The binder covered a surface made mostly of β-strands and adjoining loops on a bacterial enzyme of the catechol 2,3-dioxygenase-like lactoylglutathione lyase family. All structures and binding effects described here were computed, and none was measured in a laboratory.

Target sequence: MQPIIDHIQITVKDLDAAEAFYDRLMPILGFDLAHKAKGKVPAHEFEVVEYYHPALIFAINSPRSAFKDDSIHRRKPGALHHIAFKASSRNEIDELYPLIKAAGAHIVDVPKFYPQHGESYYALFFKDQEGIKYELVFEEGRMG

Starting binder sequence: MLSDDDFQRVFRFFGRWLYRNGNNGMSEAQEFLVLRDLAHKEFPELDPKELDEAVREIYRQLKQ

This is the structural model for those sequences.
């Protein structure tokens, strides 16, 4: 078994606002915006936007109306705490940082070393507009 | 009609296929027929009539 993620899907509170942000973010992360897919389930309580990359699919969907007023918090049981994407180098993280900031991400921590995680552990932390947290990480010699 | 979950399974199947094969040289009519036949092979457990209705709608949404 090779535990490679095939796809990730996240329920957002405001799909239109989220789509605008992720349309700016996902190309920076190497996703193919030209093939973005958008759909609506016939029952009209479910809309989805899918972003495609050779390695995985990233999707966001609207909430059901019963849950549209629920708060998002990454520390709640069952919540998405964060997702980390591997970068190819520290230079890539440094180059993508200003682009991610300009896309409208909330920067949690600028690119820096985290020696408590390892000598070469270098990461950028940011959030979308709803507080969903992401990390770009590079660590030398890890995973070959 | 398909459940929300099953509709999304078919939607992702079509979206992934179009991402991988979008410059395939087929007309939309030819492409739809290929995808419809592939969907029936991929989802043999789904009701064929409901699947046919879903694939038509999904293809329309993906090509707009």
């Amino acid at each position: 078994m090779q535990p490679i993620i095939d796809h990730i899907q996240i329920t957002v509170k405001d799909l239109d606002a989220a789509e605008a942000f992720y349309d700016r973010l996902m190309p920076i992360l190497g996703f193919d915006l030209a093939h973005k897919a958008k759909g609506k389930v016939p029952a009209h309580e479910f809309e989805v936007v899918e972003y495609y990359h050779p390695a995985l699919i990233f999707a966001i969907n609207s909430p059901r109306s019963a849950f549209k007023d629920d708060s998002i918090h990454r520390r709640k049981p069952g919540a998405l705490h964060h997702i980390a994407f591997k970068a190819s180098s520290r230079n890539e993280i440094d180059e993508l940082y200003p682009l991610i900031k300009a896309a409208g991400a909330h920067i949690v921590d600028v690119p820096k070393f985290y020696p408590q995680h390892g000598e070469s552990y270098y990461a950028l932390f940011f959030k979308d507009q709803e507080g969903i947290k992401y990390e770009l990480v590079f660590e030398e010699g890890r995973m070959g | 009609m398909l459940s929300d979950d099953d509709f999304q399974r078919v939607f992702r199947f079509f979206g992934r296929w179009l991402y991988r094969n979008g410059n395939n040289g087929m007309s939309e009519a030819q492409e739809f027929l290929v995808l419809r036949d592939l969907a029936h092979k991929e989802f043999p457990e789904l009701d064929p009539k409901e699947l046919d209705e879903a694939v038509r709608e999904i293809y329309r949404q993906l090509k707009q």

The 64-residue minibinder faced the target mainly with helix 1, with further contacts from helix 3. Each round edited the parent, meaning the best design up to that point, and was compared with it. Edited positions always belong to the binder.

## Round 1: F11Y

Binder F11, in helix 1, lay against target A37, K38, G39, V48 and E50. In this model, F11Y appeared to leave the binder far worse at binding. The variant could not be placed with confidence, and the parent was kept. Tyrosine adds only a hydroxyl, which suggests that this site had little room or no partner for a polar group at the ring's tip.

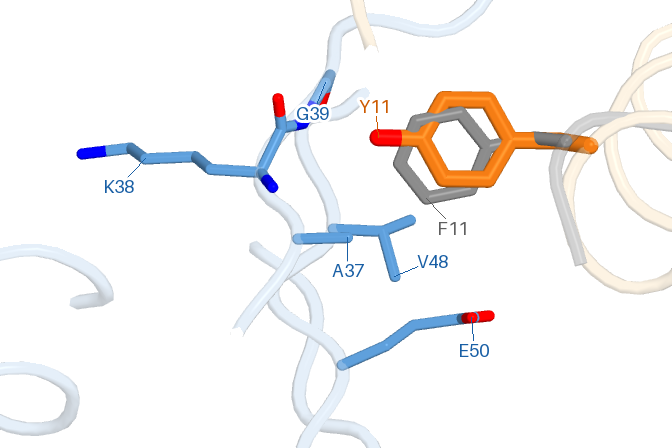
F11Y beside target A37, K38, G39, V48 and E50, with the old side chain gray, the new one orange and target residues blue. In every panel, a dashed line is a polar contact in that particular model; some don't hold up in repeat predictions, and the text doesn't count them.

## Round 2: F11Y/R16E

F11Y was paired with a charge reversal at R16, which formed a salt bridge with target D6 and touched I57. The predicted interface was far poorer than the parent's, with no reliable pose. Glutamate might repel target D6, but F11Y alone had been enough for a large loss.

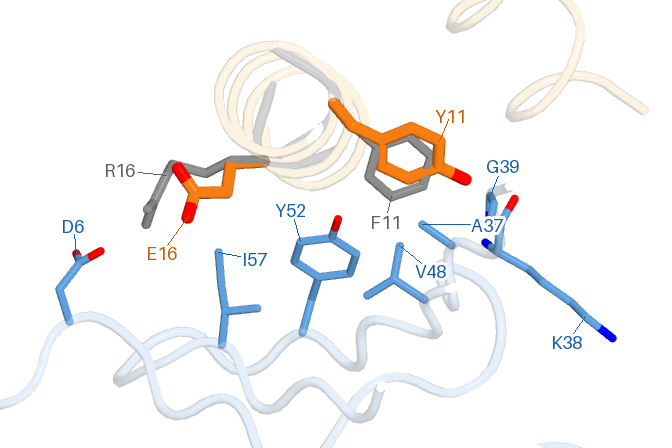
F11Y/R16E overlaid on the parent's pose, near target D6, A37, V48 and I57.

## Round 3: F7A/R12Y

In helix 1, F7 contacted target V41 and P42. R12 hydrogen-bonded to target H7 and Q9, formed a salt bridge with E50 and rested on I57. F7A/R12Y appeared to impair predicted binding severely, leaving the pose uncertain. Alanine gives up nonpolar surface and tyrosine cannot reproduce arginine's charged network, so either could have been responsible.

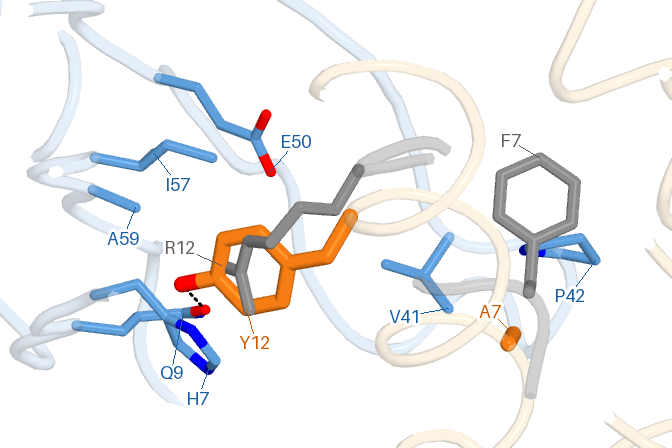
F7A/R12Y with target H7, Q9, V41, P42 and E50.

## Round 4: Q61M

Q61, in helix 3, touched target G39 and K40 and hydrogen-bonded to the K40 backbone. The modelled interaction of the Q61M variant kept about the parent's strength, and the edit was not retained. Methionine lay on target G39 and V41 without the hydrogen bond. Binder F7 gained target H44 and F46, while binder F11 gained F46 and lost V48. The added packing may have offset the losses.

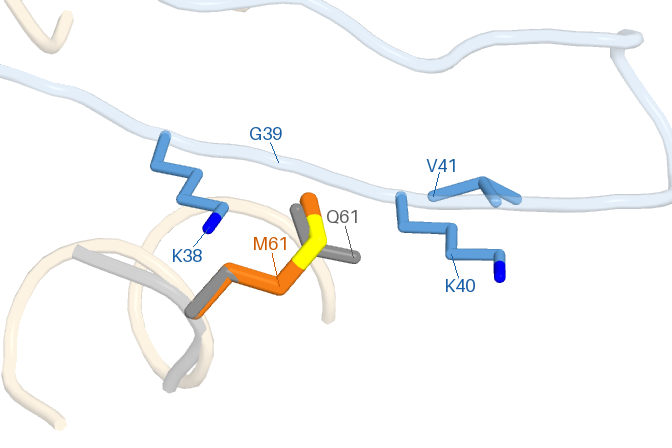
Q61M beside target K38, G39, K40 and V41.

## Round 5: F11Y/R12Q/R16N

F11Y was combined with neutral amides in place of the arginines that paired with target E50 and D6. These edits were predicted to be highly detrimental to binding, and no dependable pose emerged. Neither amide can form a salt bridge, although the presence of F11Y obscured what that cost.

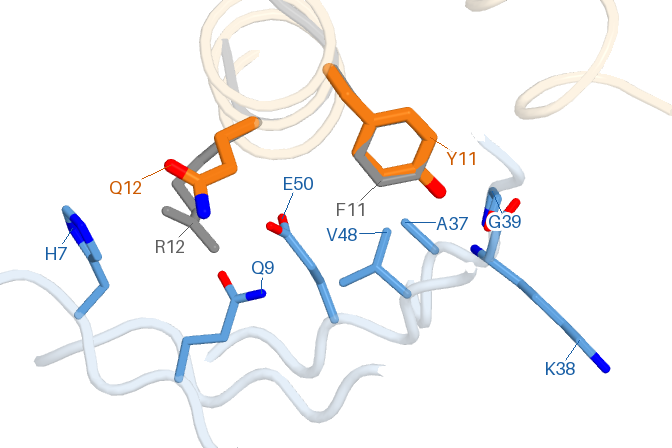
R12Q and F11Y overlaid on the parent's pose, near target H7, Q9, V48 and E50.

## Round 6: Q8L/Q61Y

Q8, in helix 1, hydrogen-bonded to target Q9 and touched F46, while Q61 bonded to the target K40 backbone. In the model, Q8L/Q61Y left the binder much worse at binding, with its placement unresolved. Since methionine had been tolerated at 61, the shape of the new side chains may have mattered more than lost hydrogen bonds.

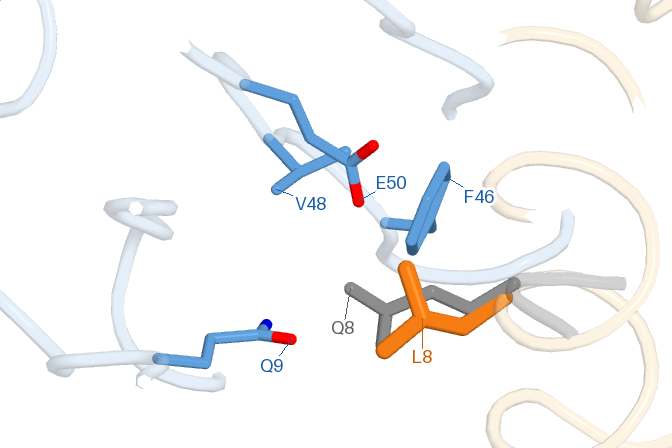
Q8L with target Q9, F46, V48 and E50.

## Round 7: D4S/F11L/Q61S

D4, in helix 1, touched target V41 and formed a salt bridge with R64. It was replaced along with the F11 ring, which covered target A37–G39, and the backbone-binding Q61. The predicted interface was weaker than the parent's and had no trustworthy pose. All three replacements were smaller and may have fallen short of their partners.

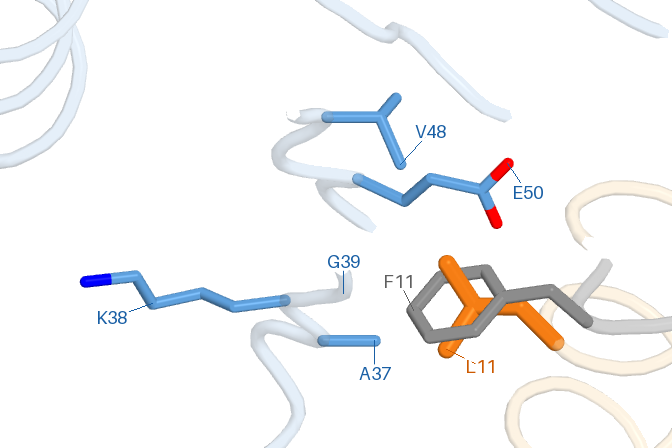
F11L with target A37, K38, G39, V48 and E50.

## Round 8: F7M/Q8A/L18I

F7 lay on target V41 and P42, Q8 bonded to target Q9, and L18, further along helix 1, only grazed target H35. F7M/Q8A/L18I appeared to impair modelled binding greatly, and the binder was not confidently positioned. Losing a ring beside a truncated glutamine could have thinned the packing, but no single edit could be blamed.

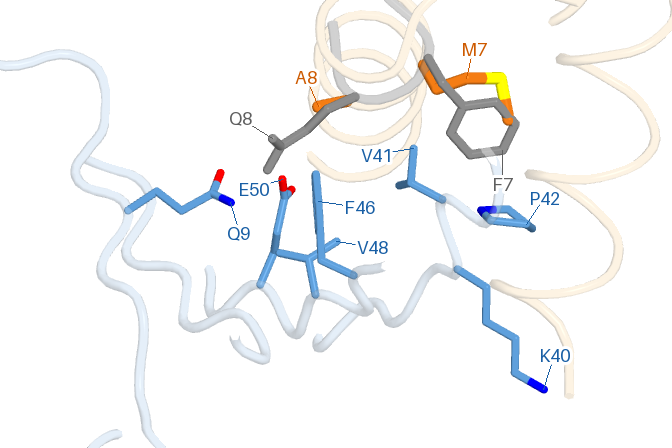
F7M and Q8A near target Q9, V41, P42 and F46.

## Round 9: D4E

D4E added one methylene to the acidic residue that met target V41 and R64. The predicted interaction gained strength, and this variant became the parent. E4 kept the R64 salt bridge, packed against target H44 and F46 instead of V41, and made a backbone hydrogen bond with H44. The extra length probably let it hold the charge pair while settling against those rings.

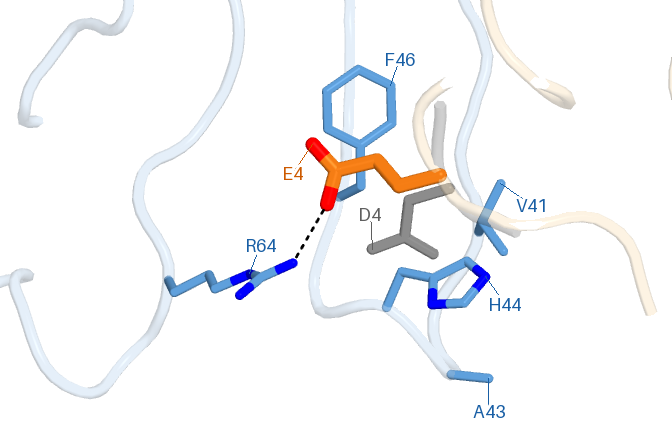
D4E with target V41, A43, H44, F46 and R64.

## Round 10: L18R

L18 made only marginal contact with target H35. Applied to the new parent, L18R was predicted to be roughly neutral for binding and was not kept. Arginine formed hydrogen bonds to the backbone of target H35 and K36. Such bonds at the edge of an interface compete with water, which may explain the lack of gain.

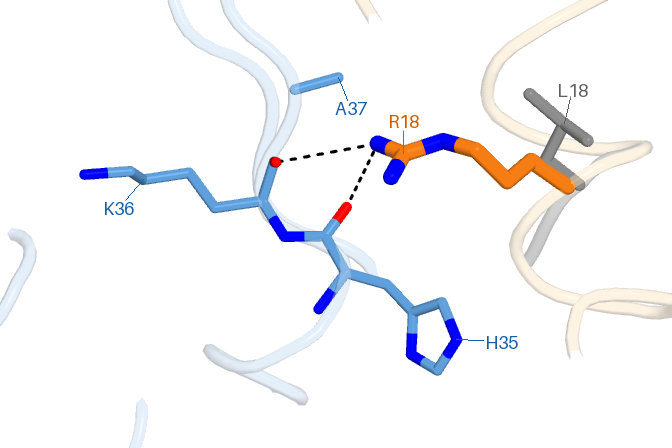
L18R beside target H35, K36 and A37.

## Round 11: F11N/R12N

Asparagine replaced both F11, which covered target A37–G39 and V48, and R12, which engaged target H7, Q9 and E50. In this model, the pair left the binder far worse at binding, without a credible pose. Two short amides probably supplied neither the ring's broad surface nor the arginine's reach and charge.

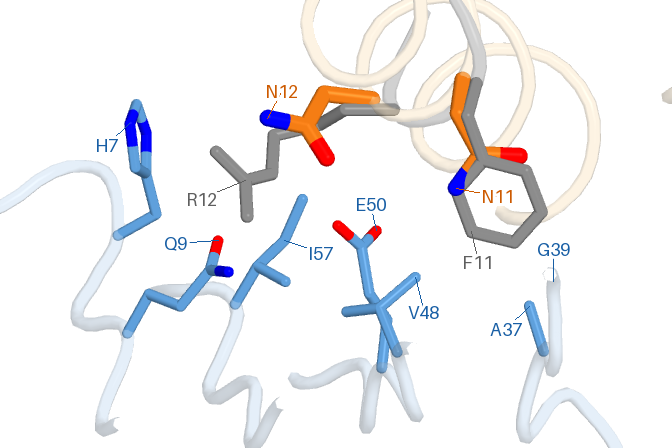
F11N/R12N overlaid on the parent's pose, near target H7, Q9, A37, V48 and E50.

## Round 12: E4K/F11L

E4K reversed the charge facing target R64, and F11L removed the ring lying on target A37–G39. The computed interface was much poorer than the parent's, and its geometry was uncertain. Lysine would be expected to repel R64, and leucine to cover less of the strand, but their effects were not separated.

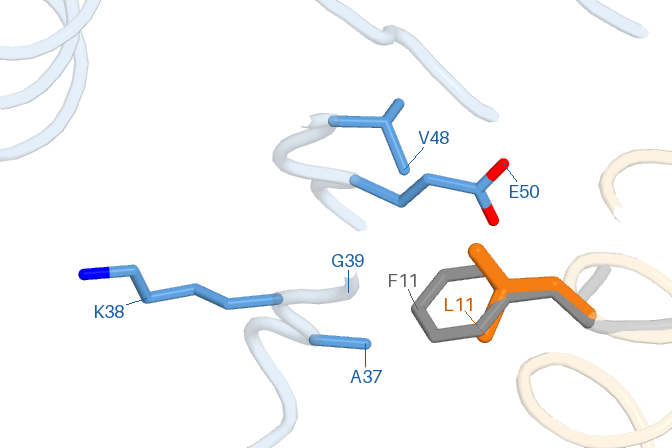
F11L overlaid on the parent's pose, with target A37, K38, G39, V48 and E50.

## Round 13: F7W/E31R

In this parent F7 touched only target V41, and E31, in helix 2, had no persistent target contact. F7W/E31R appeared to improve predicted binding, and both edits were carried forward. W7 spread across target G39, K40, V41, F46 and V48, whereas R31 made no lasting contact. The larger indole filling this largely nonpolar patch was a plausible cause, though neither edit was tested alone.

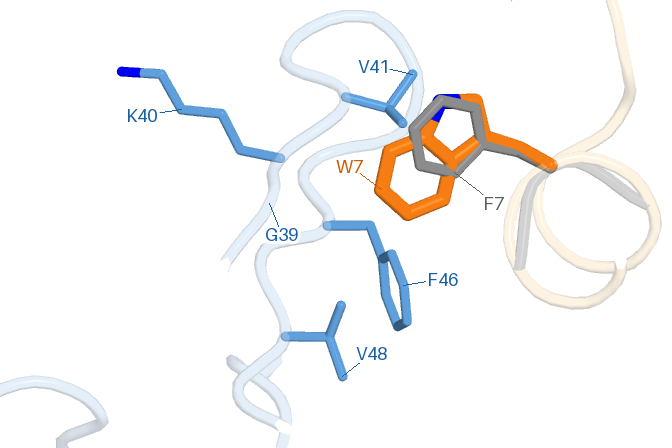
F7W with target G39, K40, V41, F46 and V48.

## Round 14: S3A

S3, in the loop before helix 1, brushed target H44. The S3A variant kept about the parent's modelled binding strength and was set aside. Alanine made the same glancing contact, suggesting that the serine hydroxyl contributed little.

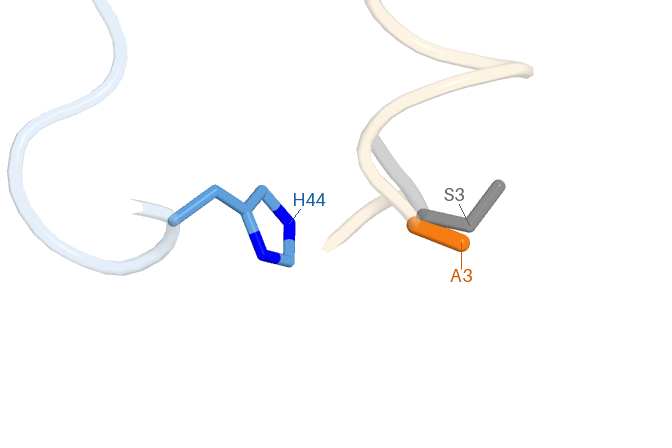
S3A beside target H44.

## Round 15: R16V/L18R/H40F

R16 paired with target D6 and touched I57, L18 grazed target H35, and binder H40, in helix 2, had no stable target contact. Together, R16V/L18R/H40F were predicted to benefit binding, and the variant became the parent. V16 gave up the salt bridge and packed on target Y52. R18 lightly touched target H35, K36 and A37, F40 made no steady contact, and binder Q61 lost its packing on target G39.

Nonpolar contact with Y52 may have been worth more than the charge pair, and L18R alone had been neutral in an earlier parent. However, V16 was not isolated, and F40 could have acted through the binder's fold.

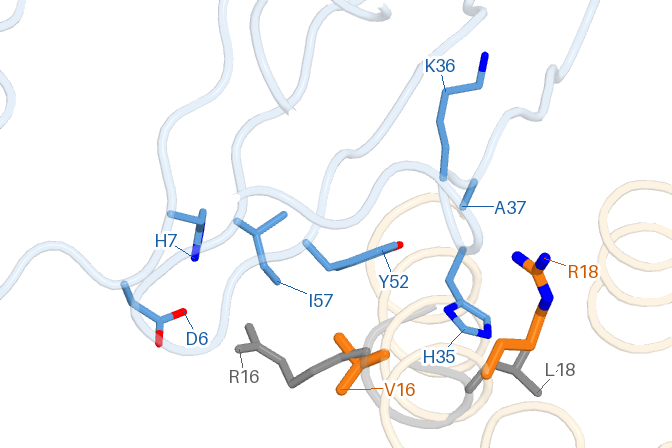
R16V and L18R with target D6, H35, K36, Y52 and I57.

## Round 16: Q8M/F14M/Q30A

Q8 now hydrogen-bonded to target Q9 and E50 and touched F46. Neither F14 in helix 1 nor Q30 in helix 2 contacted the target consistently. In the model, Q8M/F14M/Q30A left the binder about as good at binding, so the parent stayed. M8 packed on target Q9, F46 and V48, while M14 and A30 made no regular contact. Binder Q61 regained target G39, and binder Y19 lost target H53. The flexible methionine may have traded hydrogen bonds for packing of similar value.

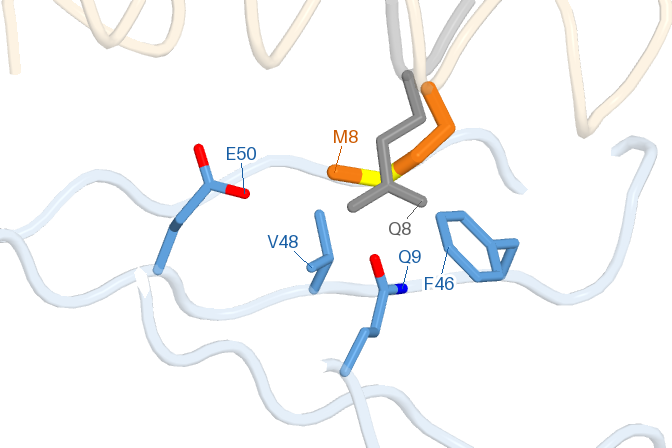
Q8M with target Q9, F46, V48 and E50.

## Round 17: Q8M/F11N/Q61Y

These edits replaced Q8, bonded to target Q9 and E50, F11, resting on target A37–G39, and Q61, bonded to the target K40 backbone. The predicted interface was far weaker than the parent's, with no secure pose. Q8M had just been tolerated, so suspicion fell on F11N and Q61Y, each previously part of a much poorer variant.

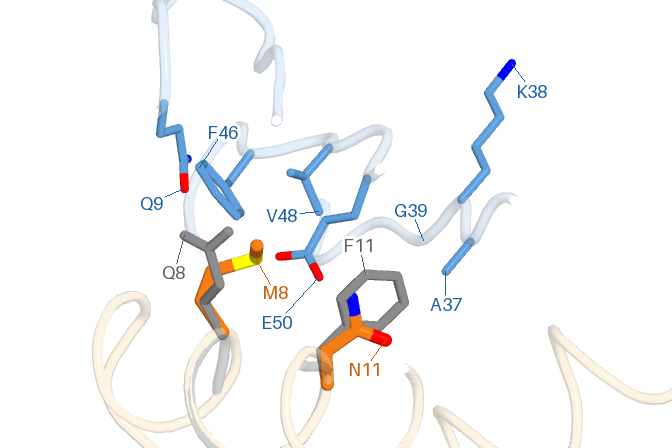
Q8M and F11N overlaid on the parent's pose, near target Q9, A37, F46, V48 and E50.

## Round 18: N21D

N21, in helix 1, had no sustained contact with the target. N21D appeared to impair predicted binding and was discarded. D21 also made no steady contact, but binder V16 lost its packing on target Y52. An acid near the helix's C-terminal end could have disturbed it, although the contacts did not establish a cause.

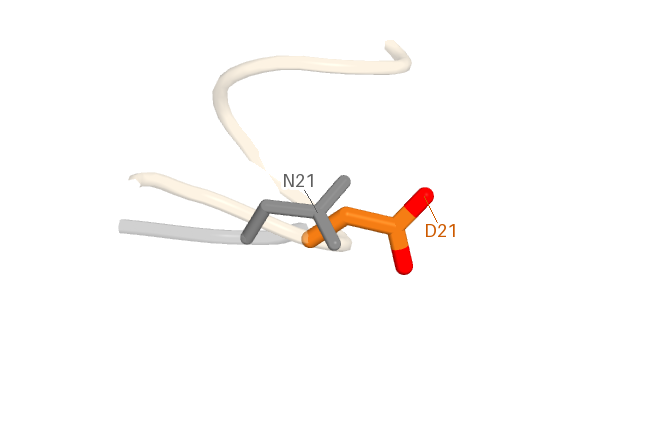
N21D, with no target residue close enough to be drawn.

## The resulting design

The best design came from round 15 and carried D4E/F7W/R16V/L18R/E31R/H40F. It was predicted to bind far better than the starting binder, with a confidently modelled interface.

Final binder sequence: MLSEDDWQRVFRFFGVWRYRNGNNGMSEAQRFLVLRDLAFKEFPELDPKELDEAVREIYRQLKQ

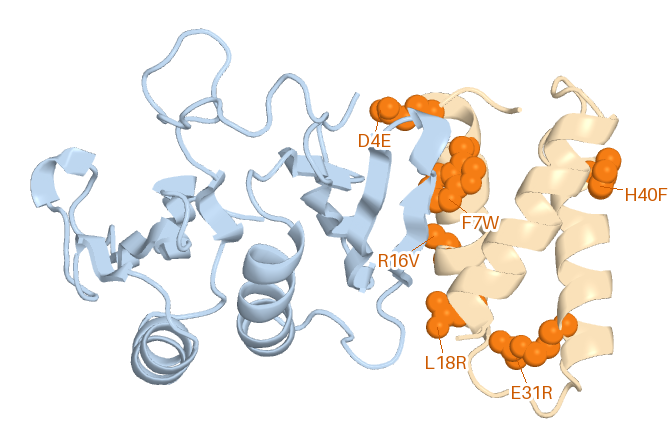
The final complex, with the target pale blue, the binder pale orange and side chains that differ from the start shown as orange spheres.

The predictions favored an interface carried by binder helix 1. Position 11 suited phenylalanine over target A37–G39, V48 and E50: every variant replacing it fared worse, though only tyrosine was tested alone. Position 7 suited a large aromatic, with tryptophan spanning target G39–V41, F46 and V48. Position 4 favored glutamate over aspartate for engaging target R64, H44 and F46. Arginine at 12 served target H7, Q9 and E50, and all variants lacking it were much poorer, although each carried other edits.

Valine at 16 against target Y52 was compatible with better predicted binding, so the salt bridge to target D6 appeared dispensable. Binder Q8 and Q61 supplied hydrogen bonds, yet methionine was tolerated at each. The unedited binder residues M1 and L2 met target H44, Y19 lay against target D32, H35, Y52 and H53, and L62 touched target A37.

The predictions argued against tyrosine at 11 and aspartate at 21. Less directly, they disfavored smaller side chains at 7 and 11, loss of the acid at 4 or the arginine at 12, and tyrosine at 61.